Scientist: This site on a DUF1904 family protein from Aerococcaceae mixes hydrophobic helix surfaces with charges of both signs and an exposed strand. How can a nanobody cover the greasy parts while satisfying the polar groups?

The target is MILVPQLIFKGVKAEEVAQLSASLPTELSRLTDTPEDYFTFELVTSLFFNQGNQVAMYPLIEIKQFNRGLTVEQAMAKLIQAAICELGYQECEVYFTHIDKENYYE

The starting nanobody, numbered sequentially, is EVQLVESGGGLVQPGGSLRLSCAASGGDILDDGAGWFRQAPGKEREFVAAIFENGDNTAYADSVKGRFTISADNSKNTAYLQMNSLKPEDTAVYYCAKFGKRGKIDWGQGTLVTVSS

Computed backbone of the complex, before any changes:
Amino acid sequence: MILVPQLIFKGVKAEEVAQLSASLPTELSRLTDTPEDYFTFELVTSLFFNQGNQVAMYPLIEIKQFNRGLTVEQAMAKLIQAAICELGYQECEVYFTHIDKENYYE
Amino acid sequence: EVQLVESGGGLVQPGGSLRLSCAASGGDILDDGAGWFRQAPGKEREFVAAIFENGDNTAYADSVKGRFTISADNSKNTAYLQMNSLKPEDTAVYYCAKFGKRGKIDWGQGTLVTVSS
């Protein structure tokens, strides 16, 4: 089974990722023409530091996937950011890491 | 300070057409892009369409592709959603979204579209 796109969350709560994993796959699937069960949701608990102090992390989402092109990826980012905004966050950043198919073994 | 005013919603029969408008003030509508979302009663808000960078890049939800067209008129600071071949499933409150830096989204108040006999 292919396990991409992988959505990796920092700066949100476990229960929020659980909620997003129930709602986002349907919309992401329609946008990307990718089966819902290919999308994985991972929370990475991290400590963030700035200028010598531990600081709060704003939501930061990395999406690991095959390259889907600028237009689709911009729309994915905005869909995810909208979902994060509905949880009450004021900011959310999204970035993509592209996987080469030749480096992916299923 | 960005304000968005949607208009153009209403009651229409299946197979009909409507054009929604979203006039922006306090910011350039195409700065970081704009989009349309919709929310049917009892459902979560869902993505419909987005337009980026001078109108050259557009994206659509599968359910509306081929029927809906997003566009913008930068001189009027306005985004549009042309909705053709409307179906009862398209009934929802449609929200204009102005995208900003760091994932900020400014929302309009919404305009109701009802597709019914």

Colleague: It starts with its framework and CDR2 against the target's helices, and CDR3 reaching the strand. All structures and binding changes here are computed predictions, not measurements. Each candidate is compared with the template, the best design so far.

Scientist: What do the substitutions E53H and R102N do to the strength of the complex?

Colleague: They are predicted to weaken it greatly. In CDR3, R102 forms salt bridges with target E91 and E93 and pairs with the backbone of target C92, while E53 in CDR2 has no stable contact. The candidate has no reliable pose. Losing arginine's charge is a plausible cause, but the substitutions aren't separated.

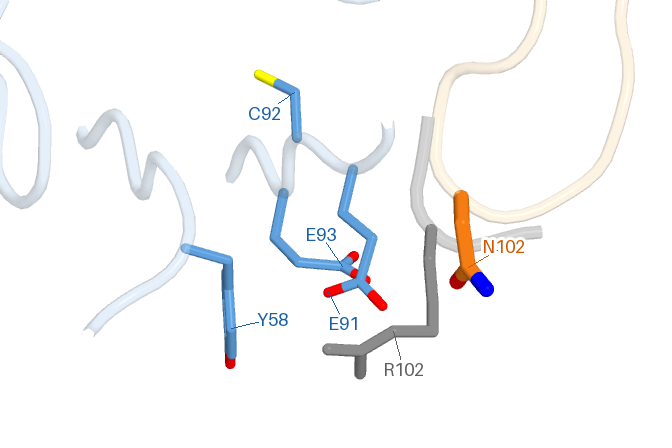
R102N beside target E91, C92 and E93, with the old side chain gray, the new one orange and target residues blue. Throughout, dashed lines are the polar contacts of just the one model drawn; some don't hold up in repeat predictions, and the text doesn't count them.

Scientist: Does I105H compromise recognition of the target?

Colleague: No, predicted recognition improves greatly, and this becomes the template. In CDR3, I105 rests on target A82. Histidine keeps that contact, reaches target K78 and Q81, and hydrogen-bonds to K78's backbone, so a polar ring seems to suit this partly polar helix. Binder D62 and G100 gain hydrogen bonds to target R30 and K78 respectively, though binder F37 leaves A82.

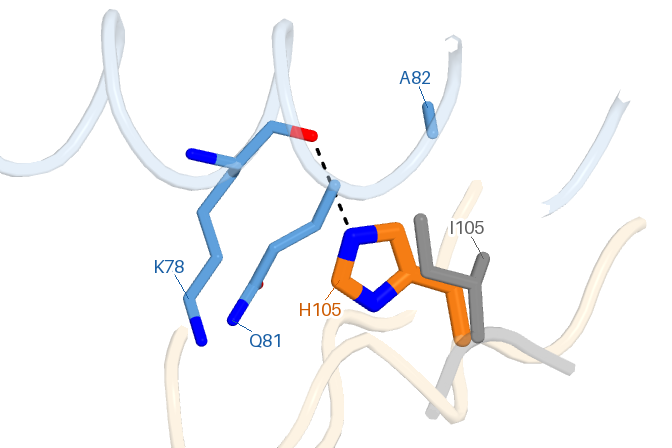
I105H beside target K78, Q81 and A82.

Scientist: Estimate whether K104Y improves, impairs or maintains binding.

Colleague: It is predicted to impair binding severely, leaving no dependable pose. K104 in CDR3 only brushes target Q90 and E91, so its contacts explain little. Positive charge may matter near the acidic strand.

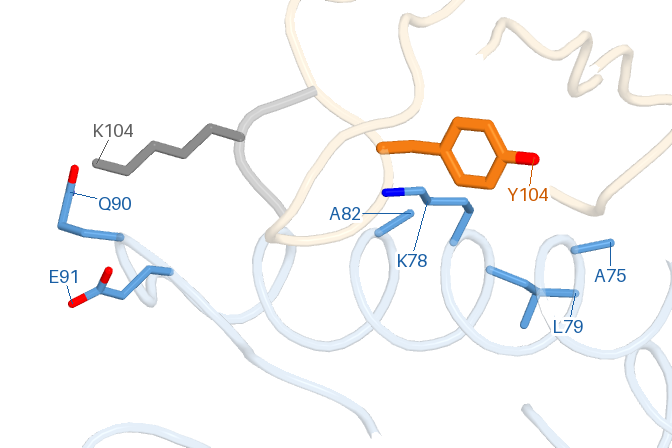
K104Y overlaid on the template's pose, with target K78, A82, Q90 and E91.

Scientist: What does R102W do to the complex's strength?

Colleague: It sharply weakens the modelled complex. Tryptophan lies against target E91 and C92 and hydrogen-bonds to E93, but the E91 salt bridge and C92 backbone pairing disappear, and contacts shift elsewhere. Aromatic bulk apparently cannot replace those interactions.

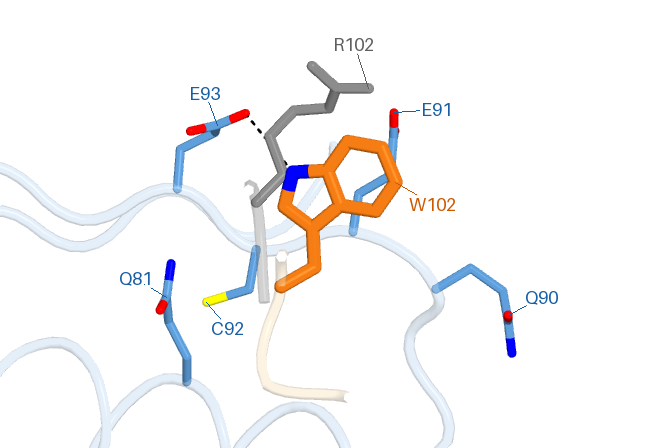
R102W beside target E91, C92 and E93.

Scientist: Do D32E and K104R compromise recognition?

Colleague: No, predicted recognition improves, and both enter the template. In CDR1, D32 only grazes target K78, whereas E32 forms a salt bridge with it. R104 turns a glancing contact with target E91 into packing and a salt bridge. Each keeps its charge and gains reach, which probably helps, though this pair cannot apportion credit.

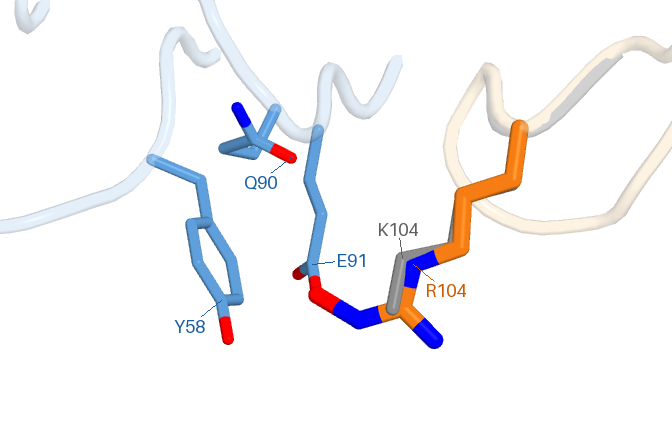
K104R beside target Y58, Q90 and E91.

Scientist: Would A59P with G103A improve, impair or maintain binding?

Colleague: Expect severe impairment, with no trustworthy pose. A59 in CDR2 skims target L31, T71 and A75, and G103 in CDR3 skims target Q81, C85 and C92. Both substitutions restrict the backbone, so either might distort its loop.

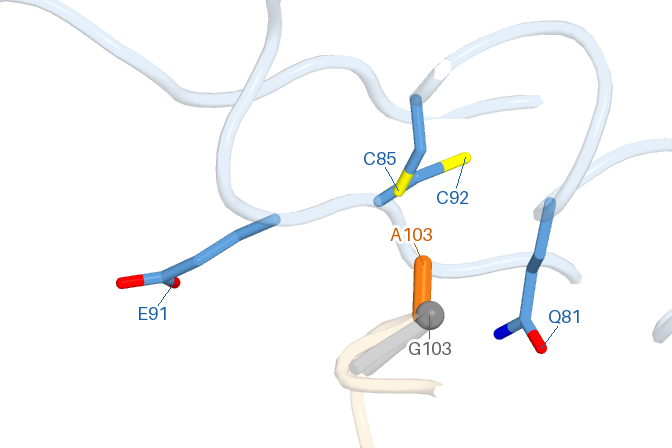
G103A beside target Q81, C85 and C92.

Scientist: How do F99S and H105F affect the complex's strength?

Colleague: Predicted strength falls steeply, and the binder's placement becomes uncertain. Serine removes the CDR3 ring lying against target K78, while phenylalanine cannot make histidine's hydrogen bond to that residue's backbone. Either loss could be responsible.

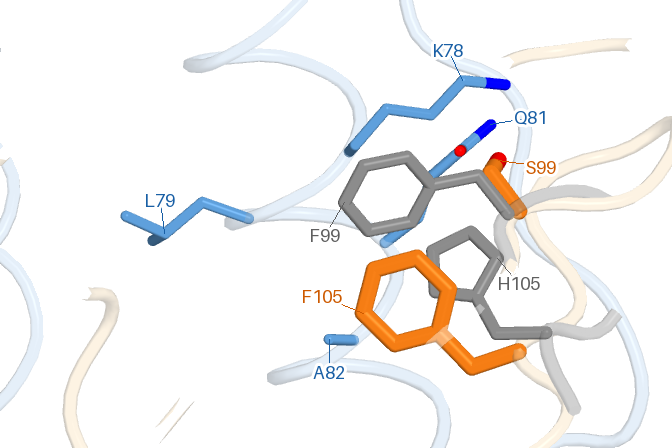
H105F and F99S overlaid on the template's pose, with target K78, Q81 and A82.

Scientist: Do F99L and R102K compromise recognition?

Colleague: Yes, badly in the prediction, which finds no convincing pose. Leucine stays hydrophobic and lysine positive, so shape may matter, whether the flat ring against target K78 or arginine's broad tip at target E91 and E93.

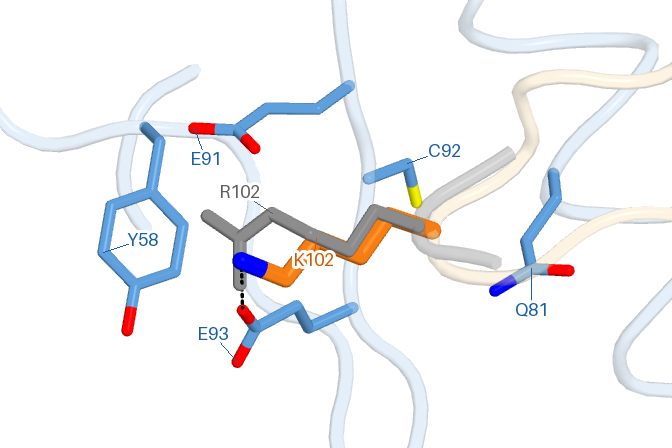
R102K beside target E91, C92 and E93.

Scientist: What is your estimate for F99Y with R102Y?

Colleague: Binding is expected to be heavily impaired. One substitution adds a hydroxyl to the ring against target K78, and the other removes the charge facing target E91 and E93. Without a reliable pose, the new contacts are unknown.

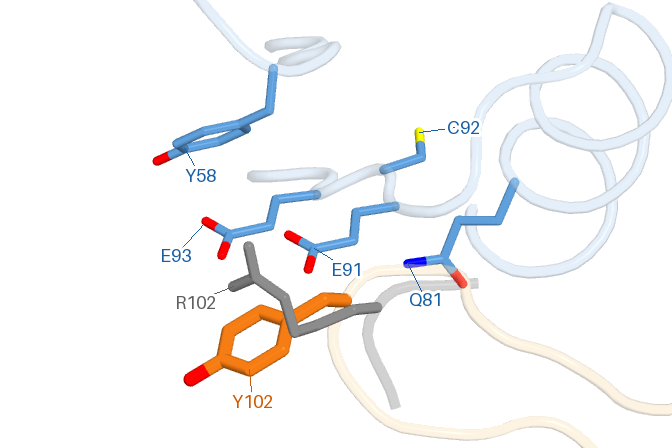
R102Y beside target E91, C92 and E93.

Scientist: What does G55P do to the complex's strength?

Colleague: Nothing notable is predicted, and the template stays. Neither residue at this CDR2 position makes lasting contact with the target, and the loop seems to tolerate proline.

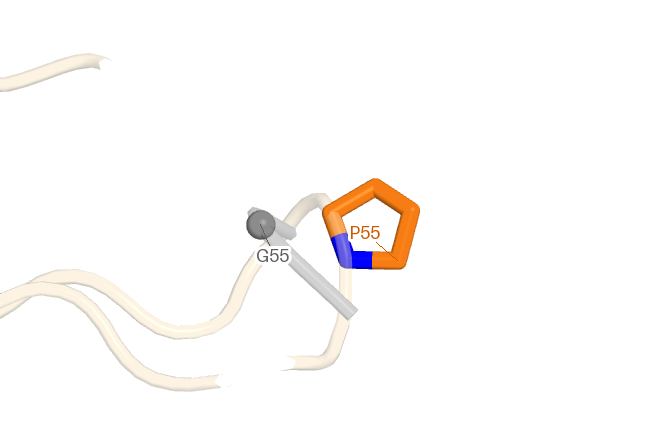
G55P, with no target residue close enough to draw.

Scientist: Does R102V compromise recognition?

Colleague: Yes, predicted recognition suffers greatly. Valine still touches target E91 and pairs with C92's backbone, but forms no salt bridges. Binder R104 also loses its hold on E91, and binder W107 leaves target A82. Backbone pairing alone appears insufficient.

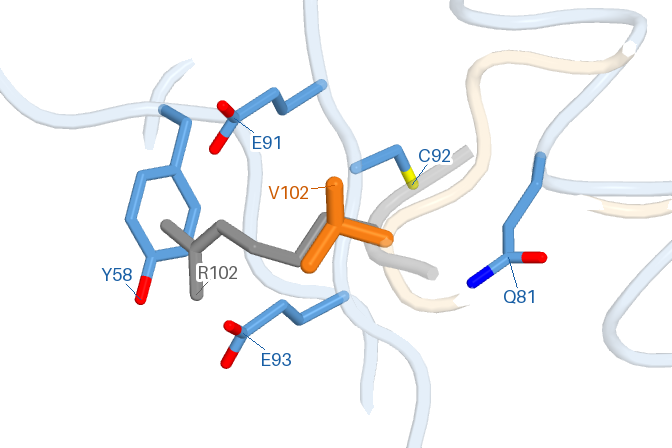
R102V beside target E91, C92 and E93.

Scientist: Estimate whether E32D improves, impairs or maintains binding.

Colleague: It is predicted to impair binding. The salt bridge to target K78 fades to a marginal contact, although binder F47 gains packing against target A75. This reversal isolates position 32 and suggests that glutamate's extra methylene brings the charge within reach.

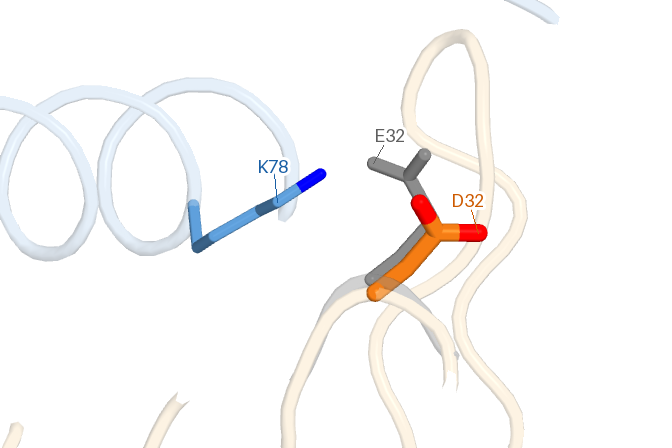
E32D beside target K78.

Scientist: What do N57D and F99W do to the complex?

Colleague: They greatly weaken it in the prediction, leaving no credible pose. N57 in CDR2 rests against target T71, and F99 against target K78. The new charge or the larger ring might fit poorly.

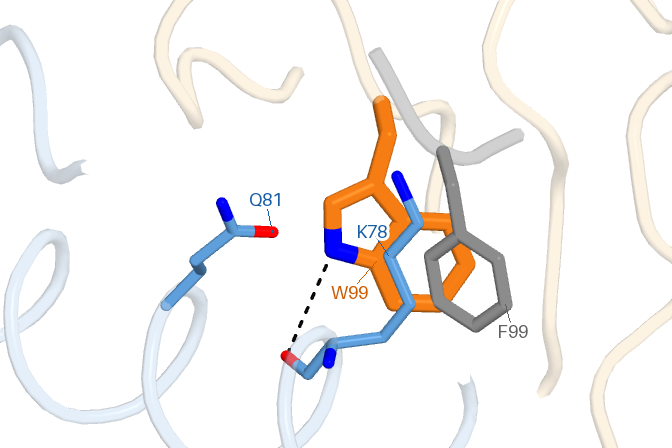
F99W beside target K78 and Q81.

Scientist: Do G103D and R104K compromise recognition?

Colleague: Yes, predicted recognition declines. Where glycine made only light contact, D103 hydrogen-bonds through its backbone to target Q81, as does binder G100. But K104 settles against target C85 without arginine's salt bridge to E91, and binder W107 leaves target A82. The gains apparently don't cover the losses.

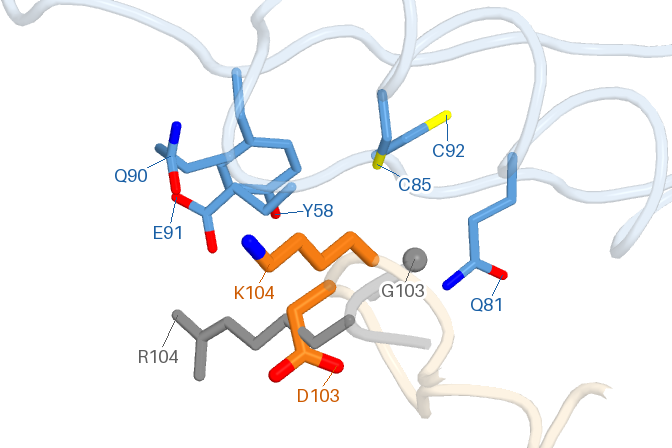
G103D and R104K beside target Q81, C85 and E91.

Scientist: Would R102Y alone improve, impair or maintain binding?

Colleague: It is expected to impair binding. Tyrosine preserves packing against target E91 and E93 and backbone pairing with C92, but loses the salt bridges. Keeping that much may explain why it costs less than valine or tryptophan. The steeper drop alongside F99Y suggests that substitution does harm of its own.

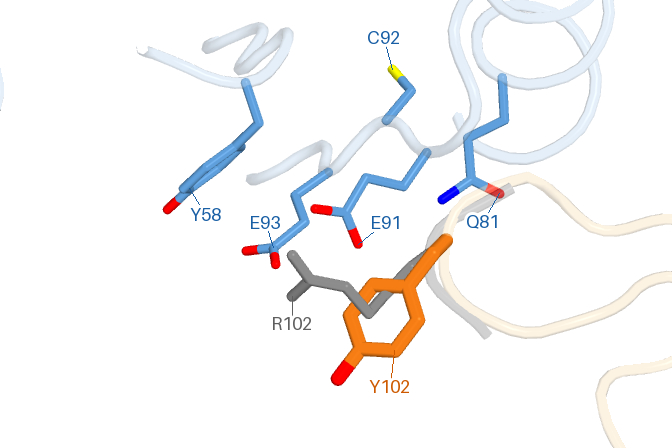
R102Y beside target E91, C92 and E93.

Scientist: How do R102S and G103A affect the complex's strength?

Colleague: Computed strength drops sharply. Serine hydrogen-bonds to the backbone of target C92 but gives up arginine's packing and salt bridges. A103 makes fuller contact than glycine, against target C85, E91 and C92, while binder R104 and W107 lose packing. Lost charge would fit the earlier results, though alanine may contribute.

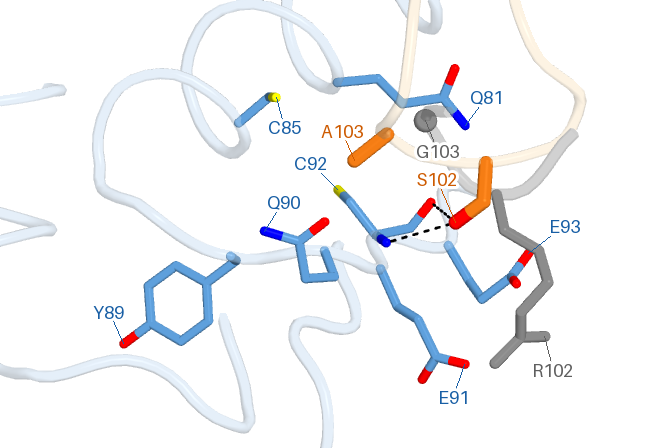
R102S and G103A beside target C85, E91, C92 and E93.

Scientist: Do F52S and R102M compromise recognition?

Colleague: Yes, the predicted loss is large, with no settled pose. F52 in CDR2 lies across target T71, Q74, A75 and K78, a surface serine is probably too small to cover. Methionine is long but offers the target's glutamates no charge. Either could be costly.

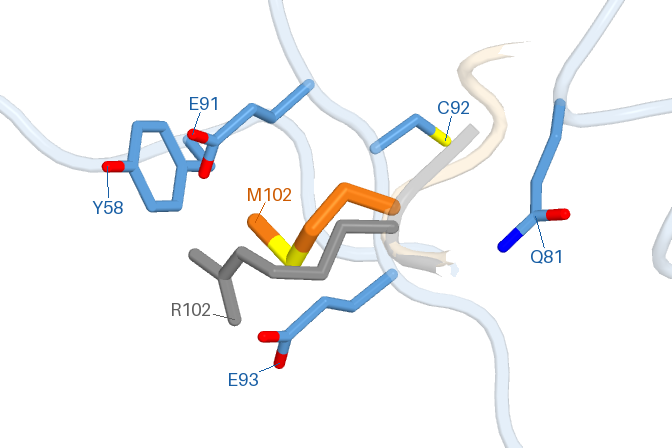
R102M overlaid on the template's pose, with target E91, C92 and E93.

Scientist: What is your estimate for F52I?

Colleague: Predicted binding is severely impaired, and the binder cannot be placed reliably. Isoleucine is hydrophobic too, so the patch around target A75 seems to need phenylalanine's broad, flat shape.

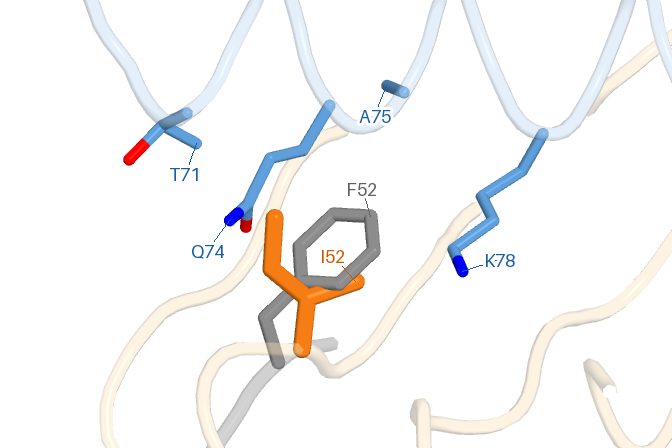
F52I beside target T71, Q74, A75 and K78.

Scientist: What does F52Y do to the complex's strength?

Colleague: It greatly weakens the modelled complex, leaving the pose uncertain. The ring remains, so perhaps the added hydroxyl lacks room or a hydrogen-bond partner against the target helix.

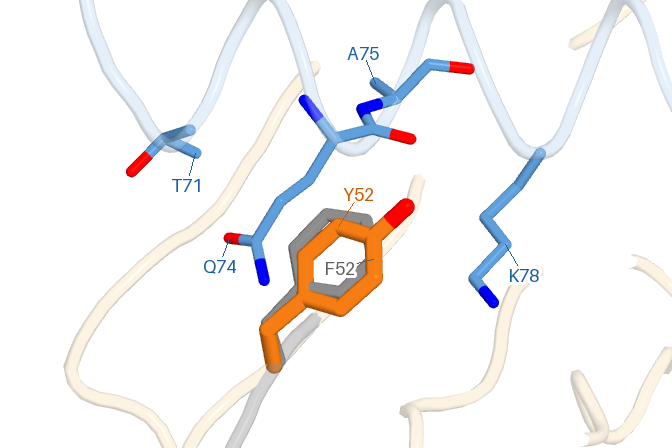
F52Y overlaid on the template's pose, with target T71, Q74, A75 and K78.

Scientist: Which design is best overall?

Colleague: The one carrying D32E, K104R and I105H. It is predicted to bind far better than the start, with moderate confidence in its interface.

Its sequence is EVQLVESGGGLVQPGGSLRLSCAASGGDILDEGAGWFRQAPGKEREFVAAIFENGDNTAYADSVKGRFTISADNSKNTAYLQMNSLKPEDTAVYYCAKFGKRGRHDWGQGTLVTVSS

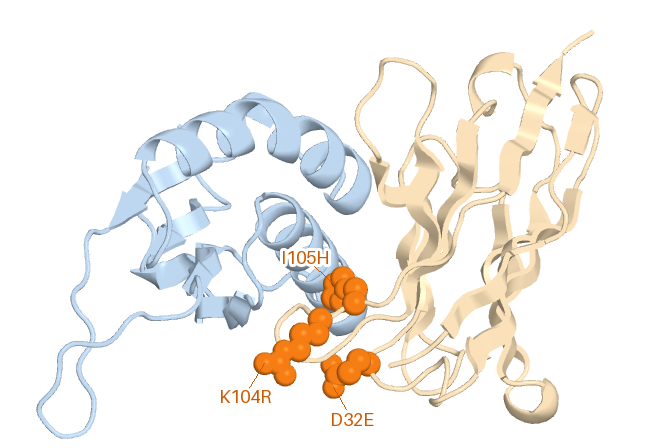
The whole final complex, with the target pale blue, the binder pale orange and the side chains from D32E, K104R and I105H as orange spheres.

Scientist: So what does this target want from a binder?

Colleague: The predictions favor surrounding target K78 with phenylalanines at binder positions 52 and 99, a glutamate at 32 long enough to reach it, and a histidine at 105 that both packs and hydrogen-bonds. At the acidic strand they favor arginine at 102, bridging to target E91 and E93 while pairing with C92's backbone, followed by glycine and another arginine. Support for F99, G103 and R104 is less direct, since it comes from paired substitutions.

The binder's framework adds contacts that no substitution probes: F47 against target L31 and L79, and salt bridges from R45 and E46 to target E86 and R30. The predictions argue against removing positive charge at 102 or 104, shortening the acid at 32, and assuming that a similar hydrophobic or aromatic side chain can stand in for F52.